Side-chain swaps in an antibody Fv against a bacterial HIT domain protein

Target, a bacterial HIT domain-containing protein: MCLFCDIVEGKIPSTKVFENDKVLAFKDINPATPVHVLIVPKKHFDDILDMASSEEGKEALGDVLDAVPEVVKATGIDEGFRIINNCREFGGQTVKHVHFHILGGVKLSEKMI

Starting Fv: VH: QVQLQESGPGLVKPSETLSLTCTVSGFSVSDYLWHWVRQAPGKGLEWLGVIVAGLFTEYNTPFTSRLTISVDTSKNQFSLKLSSVTAADTAVYYCARYRNTYLDHWGQGTLVTVSS VL: EIVLTQSPDFQSVTPKEKVTITCRASQSVMGALHWYQQKPDQSPKLLIKHASTLDSGIPSRFSGSGSGTDFTLTINSLEAEDAATYYCQQSLQPPLTFGQGTKLEIK

A model of the two together, with the target as the first chain:
């Protein structure tokens, strides 16, 4: 049971920002900033360490990277944004499908926490 | 310098289609988000919709059946078509650029009158 | 849909006075609240972005504050050229919505 796999397959609705064969970017339902988008690879990896452990995972990270400019275009945040990956429980990851937060639409402080 | 200029007929007959074009200069219409907003005489501002070239359009709910927003990248323009107009569609129509959640550049606006 | 309610609808003001206009959102918009000035027969002009950041070229007599649901636009030492209608706008979520406007006239 993976919430993000169900979103990718269309079983759970989402507000899509960008999509291609490899990735889906959609709005977070509880945004931390005025623009809060999640970029996920369509292939399931548990976290960024799982992603890093195979060539397939490294290719998927490249697909995520290629999606970043498209998300920026779709949301208008070219003046600046933050990318966050939370890895596992101590990193604050609550969904076991690797995802990357795009946070923007406001001037963010240098303070990380 | 971003400049936006609306153009199109100022008079449209009821039941016909209102058609406007916004010409963008200083930036590519393929960048940013491009909006249409209107203002009926003596009234407030009403958001109509947005286009992001090559990605999506989104329309305000009352207009979803009548409104089409499109882009022509070769002319650096985006356009609005509103079908089946009535006197209630008489307004000044503005095009605007959306960046970082605000509308930072507006066209000068064009009045469209729907005359029965 | 997020409704923005401005207060007052209309105010007749004397030059050099301080003017305060409020905008209340029906739900939190965080800091995604912007202010526009519209002079008669002109298009809206961005004044303040993200509640409190002055847009480039806007006189320092304008300021904004607030977050969440309650926002304020302040004009210190009003000038005659400030006679206009002022709108707040939220951009947290579609549809983008505007307040009903506040018209300022100079006595």
């Amino acid at each position: 049971m993976c919430l993000f796999c169900d979103i990718v397959e269309g079983k759970i609705p989402s507000t899509k920002v960008f999509e291609n064969d490899k990735v889906l970017a959609f709005k977070d339902i509880n945004p931390a900033t005025p623009v809060h988008v999640l970029i996920v690879p369509k292939k399931h990896f548990d976290d960024i360490l799982d992603m890093a452990s195979s060539e397939e995972g490294k290719e998927a990270l490249g697909d995520v990277l290629d999606a970043v400019p498209e998300v920026v275009k779709a949301t208008g945040i070219d003046e600046g944004f933050r990318i966050i990956n939370n890895c596992r429980e101590f990193g604050g990851q609550t969904v076991k499908h690797v995802h990357f937060h795009i946070l923007g639409g406001v001037k963010l402080s240098e303070k990380m926490i | 310098q971003v400049q936006l200029q609306e153009s199109g007929p100022g008079l449209v007959k009821p039941s016909e289609t209102l058609s406007l074009t916004c010409t963008v200069s200083g930036f590519s219409v393929s960048d940013y988000l491009w909006h249409w907003v209107r203002q009926a005489p003596g009234k407030g501002l009403e958001w109509l919709g947005v286009i992001v070239a090559g990605l999506f359009t989104e329309y305000n709910t009352p207009f979803t059946s009548r409104l089409t927003i499109s882009v022509d990248t070769s002319k650096n323009q985006f356009s609005l078509k509103l079908s089946s107009v009535t006197a209630a569609d008489t307004a000044v129509y503005y095009c605007a650029r959306y960046r970082n959640t605000y509308l930072d550049h507006w066209g000068q606006g064009t009045l469209v009158t729907v005359s029965s | 849909e997020i409704v923005l309610t401005q207060s007052p609808d209309f105010q007749s003001v004397t030059p050099k006075e301080k003017v305060t206009i409020t905008c209340r959102a029906s739900q939190s918009v965080m800091g995604a609240l912007h202010w526009y000035q519209q002079k008669p027969d002109q298009s809206p002009k961005l004044l303040i972005k993200h509640a409190s950041t002055l847009d480039s070229g806007i006189p320092s007599r304008f300021s904004g504050s607030g977050s969440g649901t309650d926002f304020t636009l302040t004009i210190n030492s009003l000038e005659a050229e400030d006679a206009a209608t002022y709108y707040c706008q939220q951009s947290l979520q579609p549809p983008l919505t505007f307040g009903q406007g506040t018209k300022l006239e100079i006595k």

Antibody residues are marked HC (heavy chain) or LC (light chain), and numbering is sequential along each chain. All structures and binding effects here come from computation, not measurement.

The site has three parts. A target helix carrying K73, A74 and T75, with strand residue F18 nearby, faces CDR-H1 and CDR-H2. The following target loop presents G76 and the acidic D78 and E79 to CDR-H3. Further target loops, at T33, P34 and G105, meet the LC, and G105 also touches CDR-H3. Each variant is built on and compared with the current lead, initially the starting Fv.

1. HC T101L replaces a CDR-H3 threonine that rests against target G105. The swap is expected to enhance affinity, and this variant becomes the current lead. Leucine touches the same glycine. Its longer, nonpolar side chain may cover the exposed backbone there more snugly.

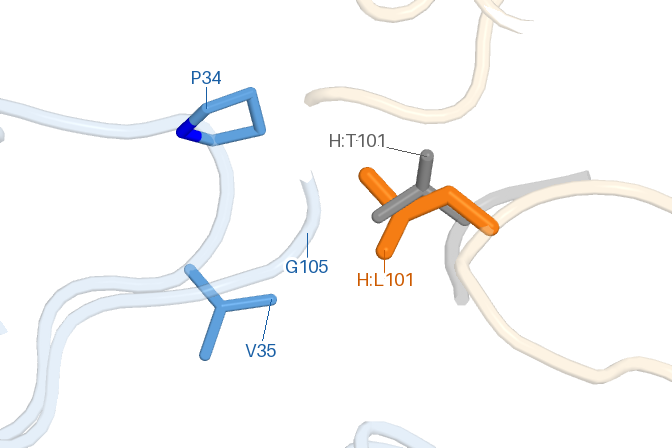
HC T101L near target P34, V35 and G105, with the old side chain gray, the new one orange and target residues blue. These views use one predicted model apiece and draw its polar contacts as dashes; some don't hold up in repeat predictions, and the text doesn't count them.

2. HC F56M+Y98R changes a CDR-H2 phenylalanine lying against target A74 and a CDR-H3 tyrosine that grazes target T75. The result is a predicted loss, so neither swap is kept. Methionine makes no lasting contact, and arginine only brushes target A74 and T75. Lost aromatic packing or an unpartnered charge could be responsible.

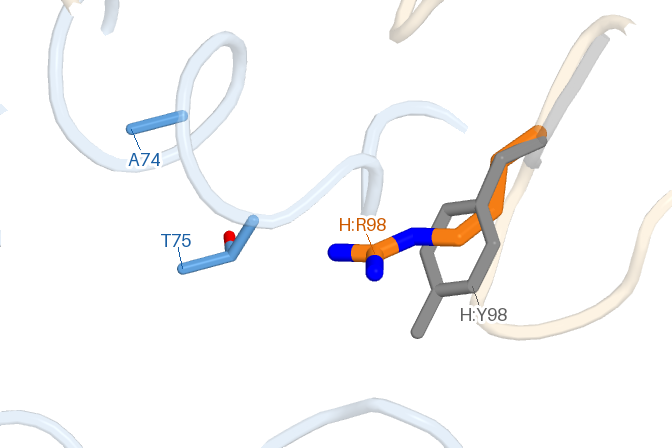
HC Y98R beside target A74 and T75.

3. HC V52Q alters a CDR-H2 valine packed against target K73. Predicted affinity falls sharply, and valine stays. The variant cannot be placed reliably on the target, so its contacts are unknown. A longer, polar side chain may fit poorly against the helix.

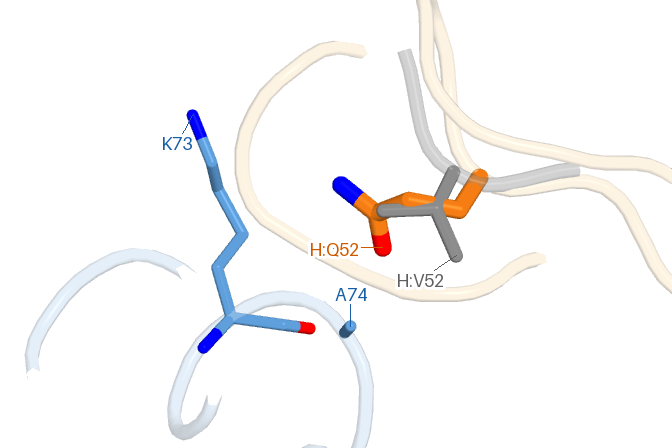
HC V52Q with target K73 and A74.

4. HC L55V shortens a CDR-H2 leucine that spans target F18, K73 and A74. This is expected to reduce affinity and is set aside. Valine retains only target K73, although LC M30 picks up target A32 elsewhere. Leucine's extra reach probably lets it cover the whole nonpolar patch.

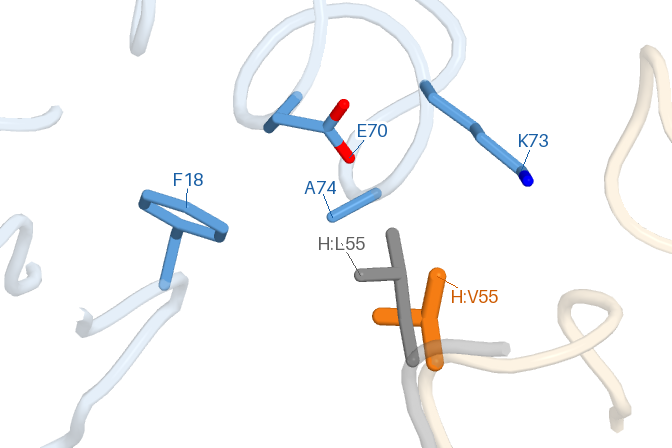
HC L55V among target F18, E70, K73 and A74.

5. HC R99Y + LC A32I replaces a CDR-H3 arginine, salt-bridged to target D78 and touching E79, and a CDR-L1 alanine set against target P34. A large predicted loss leaves the current lead in place. No dependable binding pose emerges. Tyrosine cannot form the salt bridge and isoleucine may crowd the proline, but the two effects cannot be separated.

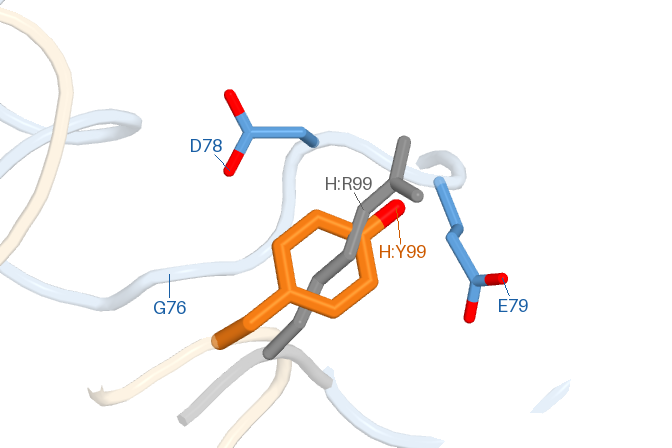
HC R99Y with target G76, D78 and E79.

6. LC H50Y swaps a CDR-L2 histidine that only skims target G105 in the current lead. Affinity is expected to drop, so histidine is retained. Tyrosine lies against target G105 and V106, and LC M30 gains target A32. These added contacts do not explain the loss, a reminder that more contact need not mean a better design.

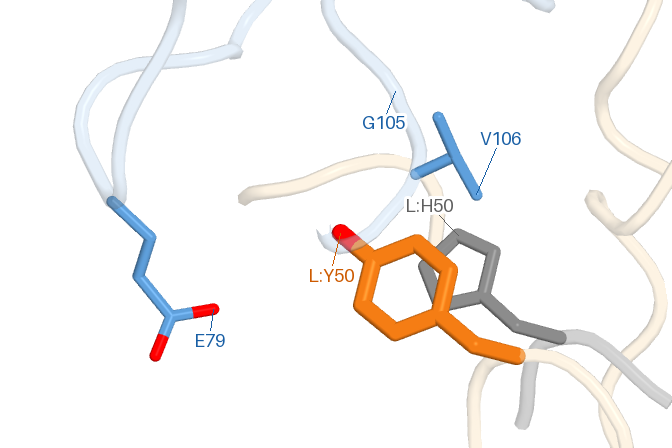
LC H50Y near target E79, G105 and V106.

7. LC M30F changes the CDR-L1 methionine that covers target T33 and P34. The swap is expected to reduce affinity greatly and is dropped. The modelled complex is too uncertain to assign contacts. Flexible methionine may follow the contour of this loop in a way a rigid ring cannot.

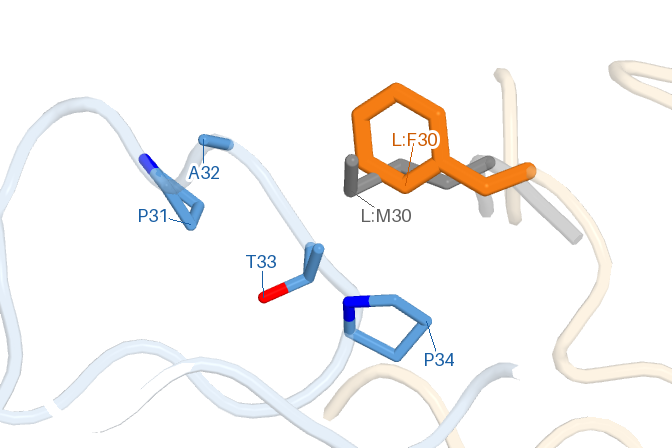
LC M30F beside target P31, A32, T33 and P34.

8. HC S30G removes the side chain of a CDR-H1 serine that has a backbone hydrogen bond to target K73. Predicted affinity is essentially unchanged, and the current lead keeps serine. Glycine makes the same bond, which suggests that the side chain contributes little.

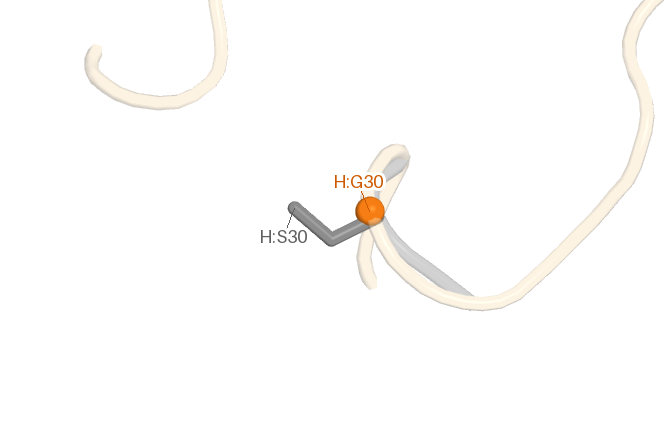
HC S30G, with no target residue close enough to be drawn.

9. LC P94L replaces a CDR-L3 proline in glancing contact with target K27. The predicted effect is neutral, and the swap is not carried forward. Leucine finds no stable partner on the target, so this position probably lies outside the working interface.

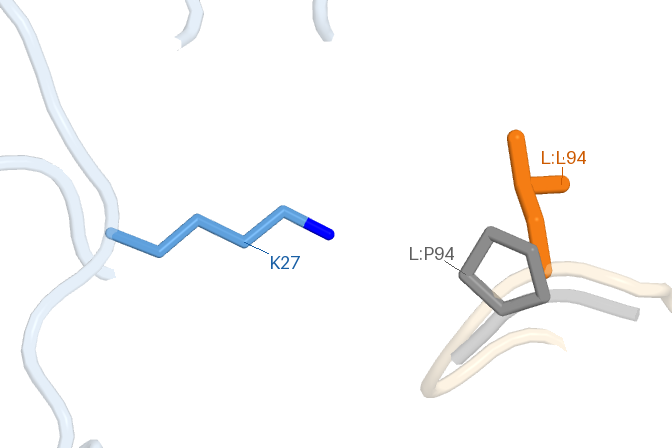
LC P94L with target K27.

10. HC A53V+Y102L changes a CDR-H2 alanine with a backbone hydrogen bond to target K73 and a CDR-H3 tyrosine that just reaches target E79. The pair brings a predicted gain and enters the current lead. Valine keeps the backbone bond, leucine has no persistent target contact, and LC A32 loses its packing against target P34. The contacts do not account for the gain, and neither swap can be credited alone.

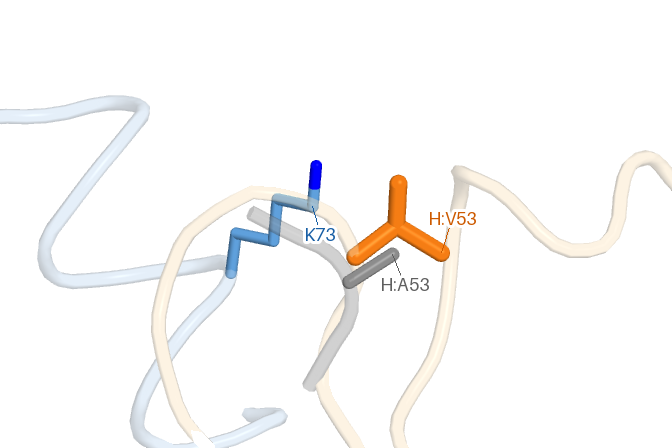
HC A53V next to target K73.

11. HC V52T+L101M alters the valine against target K73 and the leucine against target G105. Together the swaps are expected to reduce affinity substantially, and both are discarded. Threonine still touches target K73, while methionine reaches target P34 and V35 as well as G105. A hydroxyl at HC 52 may be costly to bury, consistent with the glutamine result, but methionine could also be at fault.

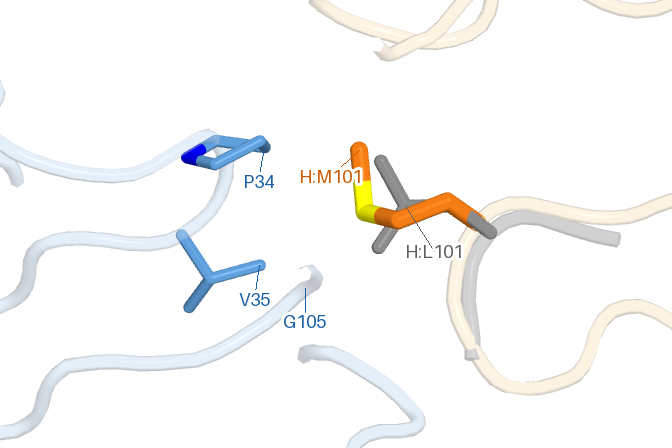
HC L101M with target P34, V35 and G105.

12. HC N100D changes a CDR-H3 asparagine whose backbone hydrogen-bonds to the backbone of target G76. The predicted loss is large, so asparagine remains. No trustworthy pose is obtained. Aspartate is nearly the same shape, so the likely cause is its negative charge close to target D78 and E79.

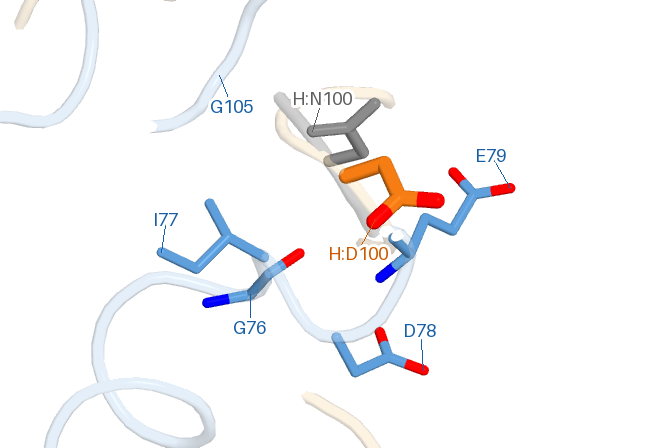
HC N100D, laid onto the earlier design's pose, with target G76, I77, D78, E79 and G105.

13. HC L33Y replaces a CDR-H1 leucine that lightly touches target K73, A74, T75 and G76. Expected affinity drops steeply, and the current lead stands. The variant has no well-defined placement on the target. There may be too little room at the helix end for a bulky aromatic ring.

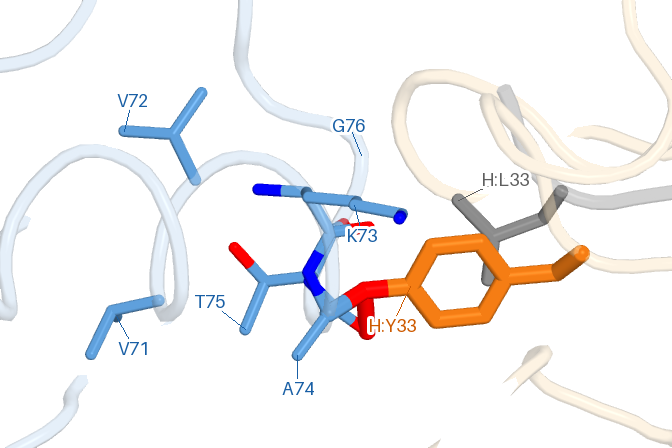
HC L33Y beside target V71, V72, K73, A74, T75 and G76.

14. HC L102R changes the CDR-H3 leucine that lacks a steady target partner. It is expected to enhance affinity and joins the current lead. Arginine forms a salt bridge with target E79. LC A32 also regains target P34, and LC H50 hydrogen-bonds to the backbone of target G105. Pairing a second positive charge with the acidic loop is the likely benefit, perhaps helped by better seating of the LC.

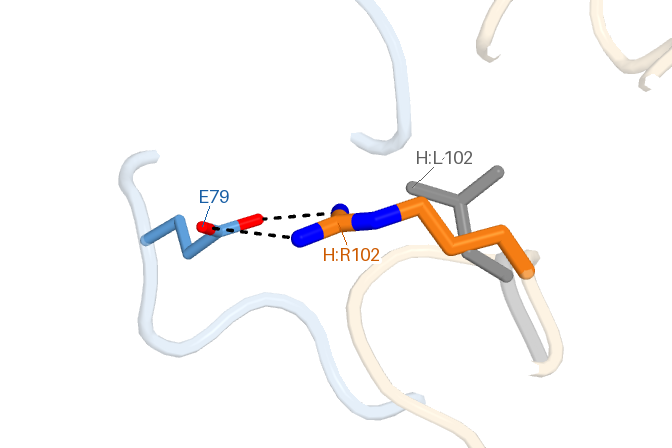
HC L102R with target E79.

15. HC L101V shortens the CDR-H3 leucine resting on target G105. A large predicted loss follows, and leucine is kept. Valine still touches that glycine. HC L33 gains packing against target A74, and HC N100 gains a hydrogen bond to the target G105 backbone, while LC H50 loses its own. Since threonine also trails leucine, a short, beta-branched side chain probably fills this spot poorly.

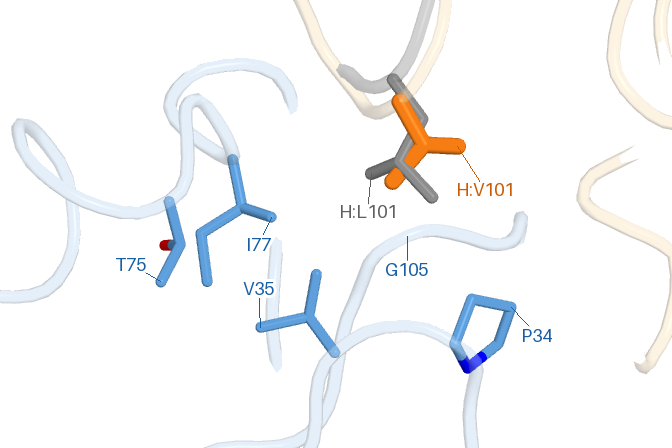
HC L101V among target P34, V35, T75, I77 and G105.

The best design overall is variant 14, which carries HC A53V+T101L+Y102R relative to the start. Its predicted affinity is far better than that of the starting Fv, and its interface is modelled with confidence.

Final Fv: VH: QVQLQESGPGLVKPSETLSLTCTVSGFSVSDYLWHWVRQAPGKGLEWLGVIVVGLFTEYNTPFTSRLTISVDTSKNQFSLKLSSVTAADTAVYYCARYRNLRLDHWGQGTLVTVSS VL: EIVLTQSPDFQSVTPKEKVTITCRASQSVMGALHWYQQKPDQSPKLLIKHASTLDSGIPSRFSGSGSGTDFTLTINSLEAEDAATYYCQQSLQPPLTFGQGTKLEIK

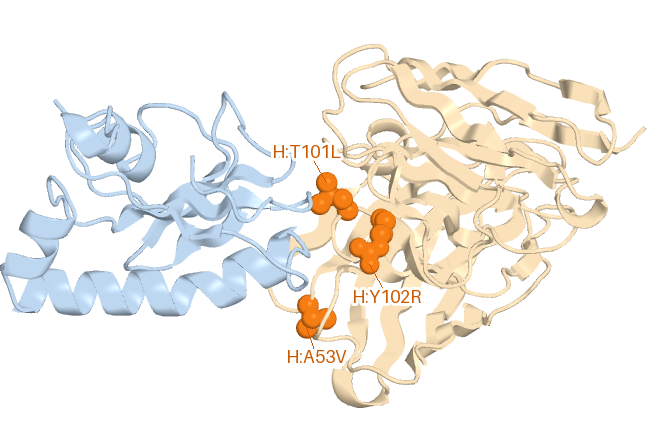
The whole final complex, with the target pale blue, the binder pale orange and side chains that differ from the start as orange spheres.

At the target's acidic loop, the predictions favor positive charge: arginines at HC 99 and HC 102 pair with target D78 and E79, although only the second is tested alone. Between them, neutral HC N100 bonds to target G76 and E79, and an acidic replacement is strongly disfavored.

Along the target helix, they favor nonpolar side chains of fitting size: compact HC V52, longer HC L55 reaching target F18, and leucine over tyrosine at HC 33. Support for HC V53 and HC F56 comes only from paired swaps. At target G105 the preference is for HC L101 and LC H50, and at target P34 for flexible LC M30 and possibly small LC A32. HC 30 and LC 94 appear indifferent to the swaps tried.

To preserve predicted affinity, avoid negative charge beside the acidic loop, polar side chains at HC 52, shortened leucines at HC 55 and HC 101, and larger aromatic side chains at HC 33, LC 30 and LC 50.